# Side-chain recognition between a minibinder and a Pseudomonas DUF2384 protein

The target is a DUF2384 domain-containing protein from Pseudomonas: MRYWIVDGCAEEAGWVRLGIPAQGDALLTLIRAGFPFCILERVGHEFQLTPKQLRERLAIPASTLRRRRQSGRFTPGESDQLFQLVGVLTCVYALFEGDVAQAQAWMGKPMYGLGGRCANDMLGTQVERQALLTLVGQIEHGVLS

The starting design is a minibinder of 63 residues: SRLDIINELRKIIGIFEQIANYLYDYLEAQGFKDKKAIEAYKIVDNIVIGLRKILRELFIIDN

The two are predicted to dock like this:
């Protein structure tokens, strides 16, 4: 169970501002059509990240991003990656209750629980994103067993 | 060790989260009329928030 989804307030506000359906047939349709490029710009505004920072975290080459800006749409695979990134960033930023500067500083520091890696380097694959979400869960919720 | 402190703080957060859940379930069932329980819930919630702030700092290697 994802904390973001369990906390309906964060789901409603964050996804509405980005123009991304949080779940359901509308989300599946939009991913298959490819996210409009403007969603990347909205994500950058929401999380205070530059397009360069976003493409590096998504592992998208600069030339590819330039082509997507010109075409106006991402591929379905890129759209899925962006959707997953938004979910992770939302959970991490929620730990800091809207203090974007503290969240961004924290994500740049090496961590116990990430093998000494920074959260910023854990955003490119779903396995890495899941490891980061596990760390966030350890901080947000105590030992549940 | 740093890891031992982290693990102990996580246990404490878990206990306080359970107390918060019991308080919330009680309050929801009785219509949020018990003012003493509302105040207790707020205090427990603030304690958990403070403990999370400590914990996210302790996960940083080399502070």
């Amino acid at each position: 169970m994802r904390y973001w989804i369990v906390d309906g307030c964060a789901e409603e506000a964050g996804w509405v501002r980005l123009g991304i359906p949080a779940q359901g047939d509308a989300l599946l349709t939009l991913i298959r059509a490819g996210f409009p490029f403007c969603i990347l710009e909205r994500v950058g505004h929401e999380f205070q990240l530059t397009p360069k920072q976003l493409r590096e975290r998504l592992a998208i080459p600069a030339s590819t991003l330039r082509r997507r800006r010109q075409s106006g749409r991402f591929t379905p695979g890129e759209s899925d990656q962006l959707f997953q990134l938004v979910g992770v960033l939302t959970c991490v930023y929620a730990l800091f209750e809207g203090d974007v500067a503290q969240a961004q500083a924290w994500m740049g520091k090496p961590m116990y629980g990430l093998g000494g890696r920074c959260a910023n380097d854990m955003l490119g694959t779903q396995v890495e994103r899941q490891a980061l979400l596990t760390l966030v869960g350890q901080i947000e919720h105590g030992v549940l067993s | 060790s740093r890891l031992d402190i982290i693990n102990e703080l996580r246990k404490i957060i878990g206990i306080f989260e359970q107390i918060a859940n019991y308080l919330y379930d009680y309050l929801e069932a009785q219509g949020f009329k018990d003012k003493k329980a509302i105040e207790a819930y707020k205090i427990v919630d603030n304690i958990v928030i403070g403990l999370r702030k400590i914990l996210r700092e302790l996960f940083i290697i080399d502070n």

The binder sets two helices and a tail against the target. Its first helix lies along target residues Gln138 to Val143, where a helix ends in a loop. Its second helix meets target Phe96, Trp106, Leu135, Ile139 and Glu140, and its tail follows the target loop from Lys109 to Tyr112. Every structure and every effect on binding described here is a computational prediction, not an experimental measurement.

Trial 1. Arg10Leu + Arg52Tyr replaces an arginine on each binder helix. Arg10 lies against target Gln138, Gly142 and Val143, while Arg52 touches target Ile139 and hydrogen-bonds to the backbone of target Glu140. The variant ranks far lower than the start and is set aside. It cannot be placed reliably on the target, so its contacts are unknown, and either substitution could be responsible.

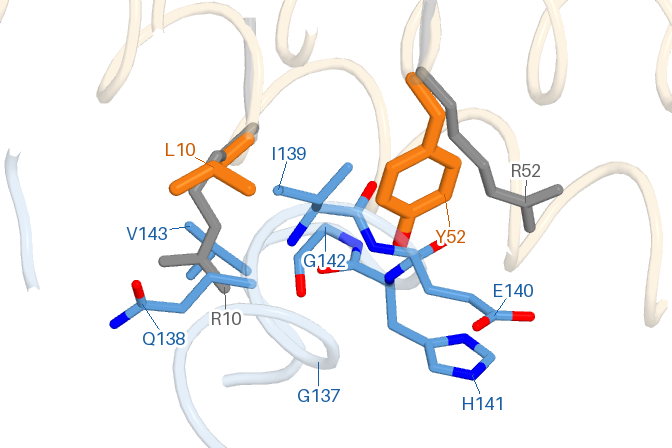
Arg10Leu + Arg52Tyr laid onto the earlier pose, with old side chains in gray, new ones in orange and target residues Gly137 to Val143 in blue. Dashes in these pictures mark polar contacts in a single prediction; the text counts only contacts that most of the models share.

Trial 2. Ile13Leu alters a first-helix residue that rests on target His141 and Gly142. The substitution is predicted to be helpful and gives the best design so far. Leucine keeps both partners, while binder Arg10 loses its contact with target Gly142. The contacts do not explain the gain, though leucine, which branches farther from the backbone, may suit the helix or this surface better.

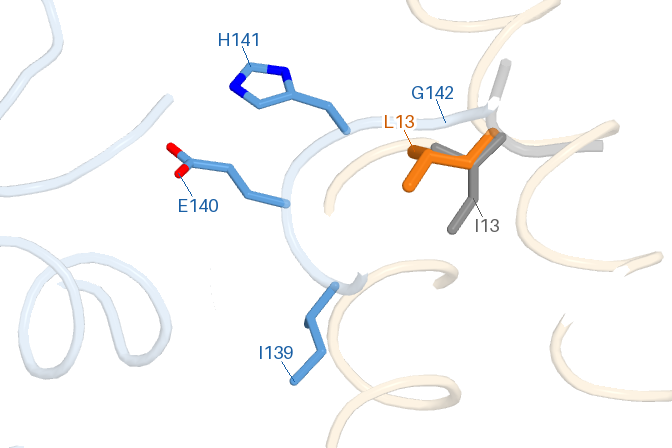
Ile13Leu beside target Ile139, Glu140, His141 and Gly142.

Trial 3. Arg52Val + Leu58Lys changes the binder's second helix, where Arg52 bonds to the backbone of target Glu140 and Leu58 only grazes target Tyr112. The pair ranks far lower, and the model finds no dependable arrangement for the complex. Both variants lacking Arg52 have now fared badly, which suggests that its long, hydrogen-bonding side chain matters, although neither changes it alone.

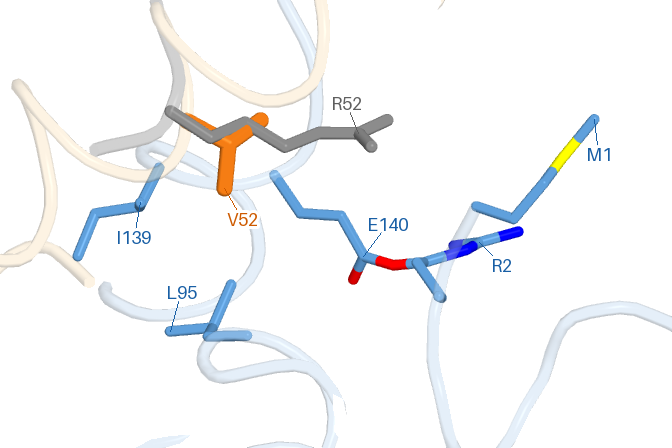
Arg52Val laid onto the earlier pose, near target Leu95, Ile139 and Glu140.

Trial 4. Ile49Arg lengthens a second-helix residue that scarcely reaches target Glu97. This variant ranks higher, and the substitution is carried forward with Leu13. Arg49 forms a salt bridge with that glutamate. The likely benefit is that a longer side chain turns a marginal contact with the target loop into a substantial one.

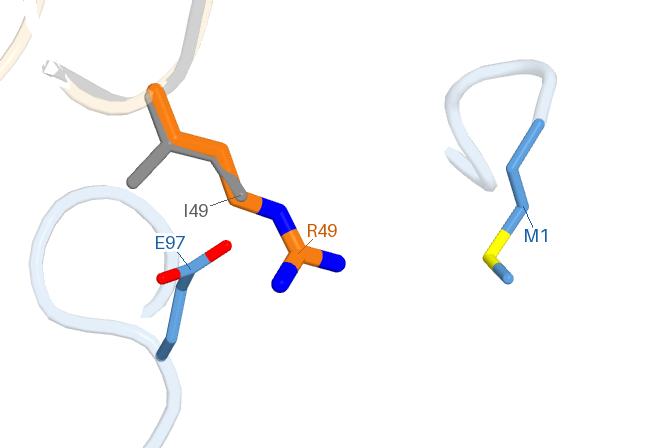
Ile49Arg with target Met1 and Glu97.

Trial 5. Tyr24Gln replaces a first-helix ring that has no consistent contact with the target. The ranking is essentially unchanged, and the best design so far keeps its tyrosine. Gln24 merely brushes target Arg2, so there appears to be little interaction to gain or lose.

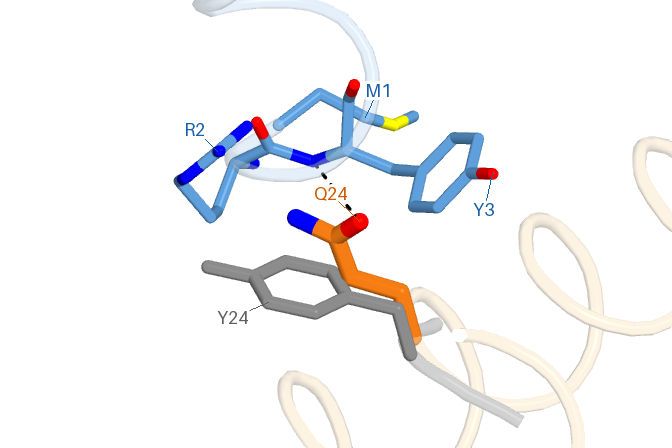
Tyr24Gln near target Met1, Arg2 and Tyr3.

Trial 6. Leu55Asp puts an acid on the second helix, where leucine lightly touches target Gln138 and Ile139. The substitution is predicted to be very harmful. No trustworthy pose emerges, but a charge beside the target's isoleucine would probably be costly to strip of water. Aspartate also favors helices less than leucine does and may disturb the binder's own packing. Light contact with the target does not mean that a position is free to vary.

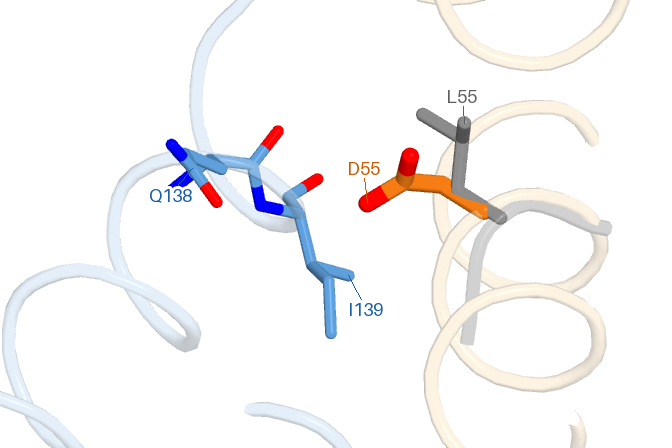
Leu55Asp laid onto the earlier pose, beside target Gln138 and Ile139.

Trial 7. Arg10Leu + Glu17Val makes two charged first-helix residues nonpolar. Arg10 currently hydrogen-bonds to the target backbone at Gln138 and His141, and Glu17 to target His141 and the backbone of Gly142. The pair ranks higher, and both substitutions join the best design so far. Those hydrogen bonds disappear, but Leu10 still covers target Gln138 and Val143 and keeps a backbone bond to the latter, while Val17 rests on target His141.

Elsewhere, binder Ile6 gains contact with target Tyr112, and binder Gln18 with target Leu144. Binder Arg56 trades packing against target Trp106 and Ile139 for a bond to the backbone of target Leu95. Nonpolar side chains may cover this patch at a lower cost in shed water, though their separate shares are unknown. Since Leu10 is acceptable here, suspicion in trial 1 falls more heavily on Arg52Tyr.

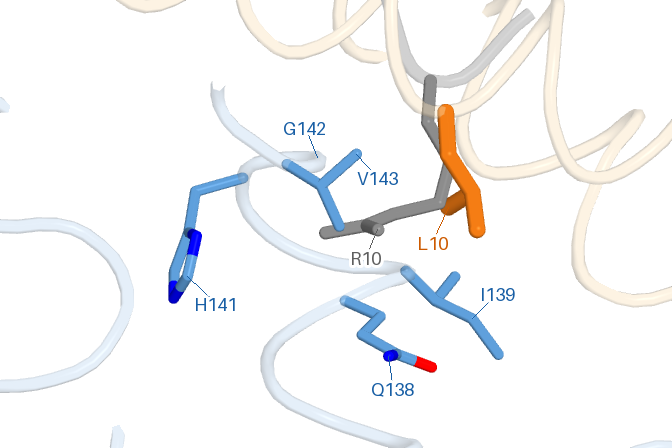
Arg10Leu with target Gln138, His141, Gly142 and Val143.

Trial 8. Ile6Tyr + Val17Gln enlarges two first-helix residues that touch target Tyr112 and His141, respectively. The result ranks far lower. Gln17 still meets the histidine, but Tyr6 leaves target Tyr112 and only skims target Leu135 and Ile139. Binder Leu3, Gln18 and Asn21 also lose contacts. Losses spread so widely suggest that the bulky ring may unseat the helix, although the glutamine could contribute.

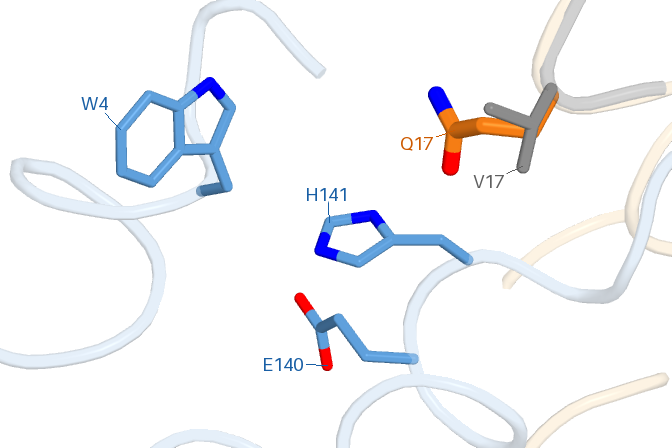
Val17Gln with target Trp4, Glu140 and His141.

Trial 9. Leu3Val shortens a residue near the binder's amino terminus that leans on target Tyr112. The change is predicted to be harmless but offers no advantage, and it is not kept. Valine reaches the same ring, so either aliphatic side chain seems sufficient.

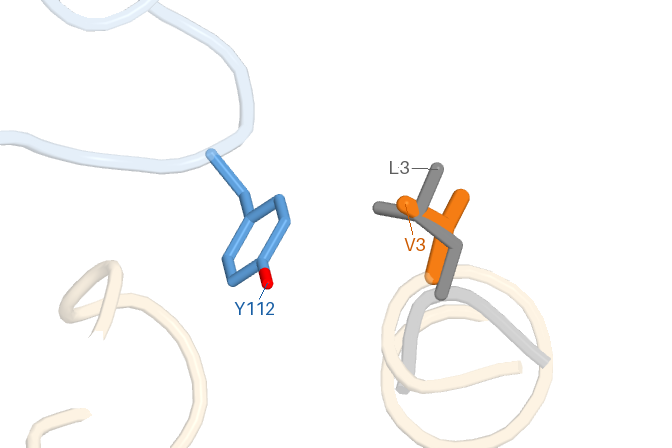
Leu3Val beside target Tyr112.

Trial 10. Tyr41Asn + Arg56Pro alters two second-helix residues. Tyr41 touches target Met1, while Arg56 lies against target Leu95 and Phe96, bonds to the backbone of that leucine and uses its own backbone to bond with target Trp106. This variant ranks far lower. The binder shifts, Asn41 has no stable partner, and Pro56 meets target Trp106 and Ile139 with neither hydrogen bond. Proline lacks an amide hydrogen and tends to distort helices, making it the likelier cause, though it is not tested alone.

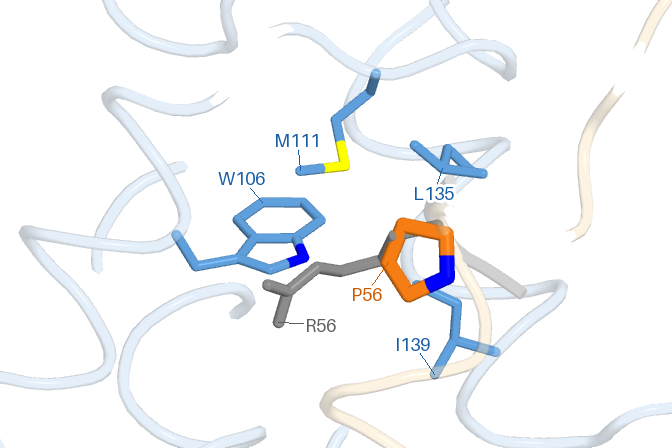
Arg56Pro with the old binder laid onto the new pose, among target Trp106, Met111, Leu135 and Ile139.

Trial 11. Leu58Tyr + Ile61His introduces two rings near the binder's end. Leu58 makes glancing contact with target Tyr112, while Ile61, in the tail, lies along target Pro110, Met111 and Tyr112 and shares a backbone hydrogen bond with the proline. The pair is predicted to be harmful. Both positions retain their contacts, and binder Leu55 even gains one with target Ile139, so the contacts leave the decline unexplained.

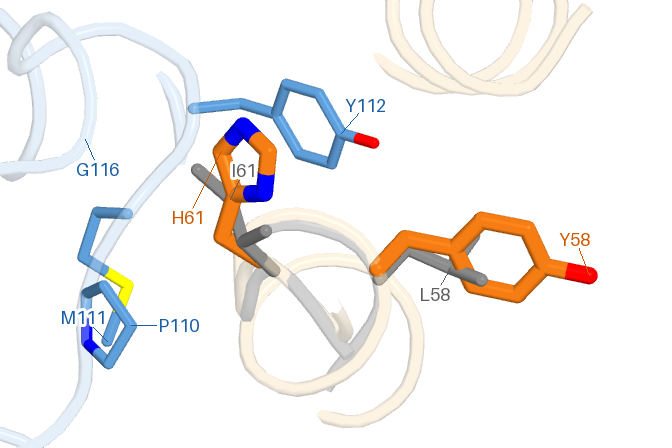
Leu58Tyr + Ile61His with target Pro110, Met111, Tyr112 and Gly116.

Trial 12. Asp25Leu removes a first-helix acid that forms a salt bridge with target Arg2. The variant ranks about level with the best design so far, which stands. Leu25 settles against target Met1, while binder Tyr24 loses target Arg2 and binder Tyr41 loses target Met1. The new packing may offset these losses, or this edge of the interface may contribute little.

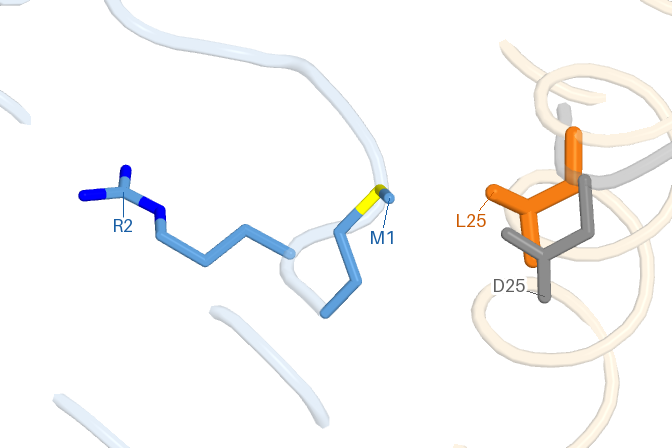
Asp25Leu beside target Met1 and Arg2.

Trial 13. Leu13Asn places a polar side chain of similar size where leucine now contacts target Ile139, His141 and Gly142. It ranks lower, so leucine stays. Asn13 hydrogen-bonds to the backbone of target Ile139, but of the original packing only that with Gly142 remains. The new bond apparently fails to repay the lost nonpolar contact. Together with trial 2, this suggests that both shape and hydrophobicity count here.

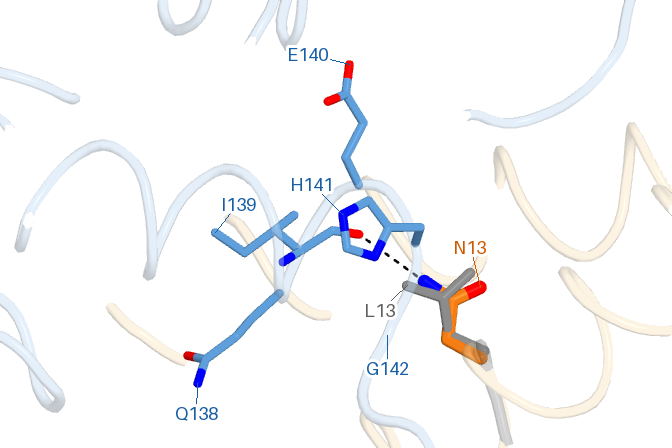
Leu13Asn with target residues Gln138 to Gly142.

Trial 14. Lys11Ser + Arg49Trp changes one residue on each binder helix. Lys11 hardly touches target Val143, and Arg49 pairs with target Glu97. The predicted effect is neutral, and neither substitution is retained. Ser11 stays marginal, while Trp49 lies against target Leu95 and Glu97. Broad packing seems able to stand in for the salt bridge, so reach may matter more than charge at position 49.

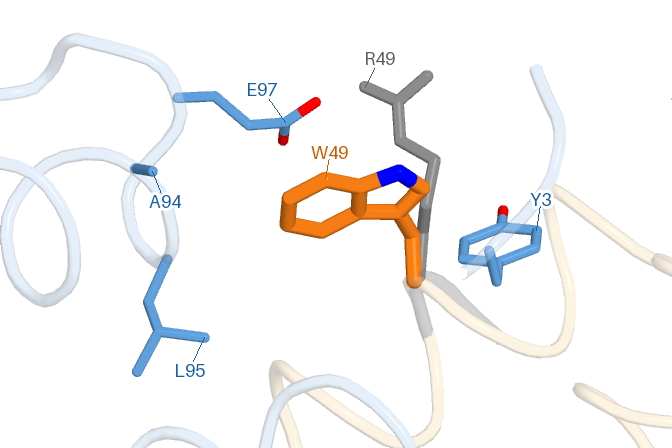
Arg49Trp with target Tyr3, Ala94, Leu95 and Glu97.

Trial 15. Tyr24Glu revisits the first-helix tyrosine, which in the current model touches target Met1 and Arg2. The ranking hardly moves, and tyrosine remains. Glu24 only grazes target Arg2 and Tyr3, and binder Asn21 and Tyr41 lose their contacts nearby. No salt bridge forms despite the opposite charges, and the result again suggests a region of little influence.

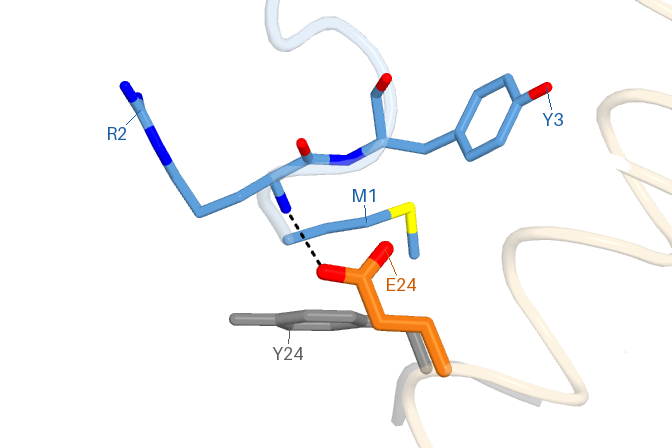
Tyr24Glu near target Met1, Arg2 and Tyr3.

Trial 16. Asn21Tyr + Ile61Gln changes a first-helix residue touching target Arg2 and the tail residue lying along target Pro110 to Tyr112. The variant ranks about the same and is not adopted. Tyr21 meets target Ile5, the salt bridge from binder Asp25 to target Arg2 is lost, and Gln61 preserves the tail's packing and backbone bond. Position 61 may therefore depend more on its backbone than on a hydrophobic side chain, although paired substitutions can mask each other and trial 11 remains unexplained.

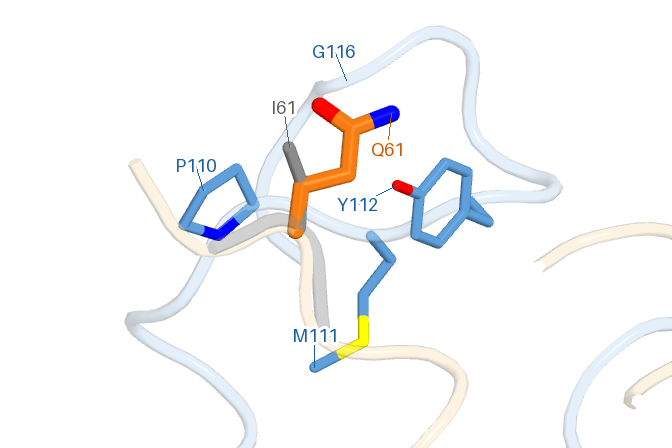
Ile61Gln with target Pro110, Met111, Tyr112 and Gly116.

The best design overall comes from trial 7 and carries Arg10Leu + Ile13Leu + Glu17Val + Ile49Arg. It ranks far higher than the start, and its interface is predicted with confidence.

Its sequence is: SRLDIINELLKILGIFVQIANYLYDYLEAQGFKDKKAIEAYKIVDNIVRGLRKILRELFIIDN

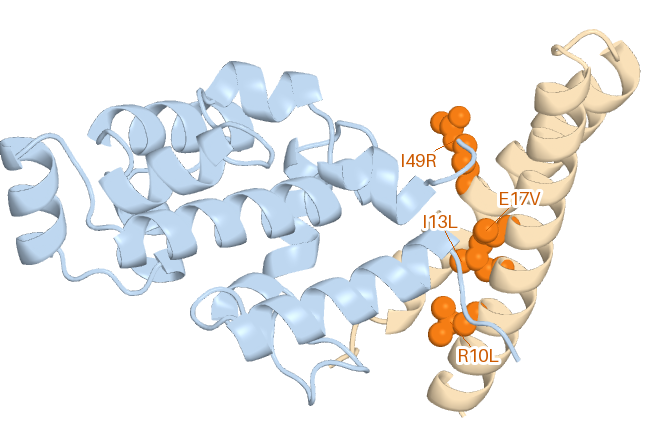
The whole final complex, with the target in pale blue, the binder in pale orange and the side chains that differ from the start as orange spheres.

The predictions favor a binder whose first helix presents compact nonpolar side chains to target residues Gln138 to Val143. Leucine outranks isoleucine and asparagine at position 13, and Leu10 and Val17 are favored as a pair. On the second helix, position 49 benefits from a side chain long enough to engage target Glu97. Binder Leu55 is worth keeping, as are Arg52 and Arg56 with their bonds to the target backbone, though the evidence for both arginines comes from paired substitutions. Binder Phe59 and Ile61 pair backbone to backbone with target Tyr112 and Pro110, while binder Leu3 and Ile6 add aliphatic packing against that tyrosine.

Binder positions 21, 24 and 25, facing the target's amino terminus, appear to allow varied chemistry. The predictions disfavor aspartate at 55 and asparagine at 13 and, with less certainty about the individual cause, replacement of Arg52, proline at 56, Tyr6 together with Gln17, and Tyr58 together with His61.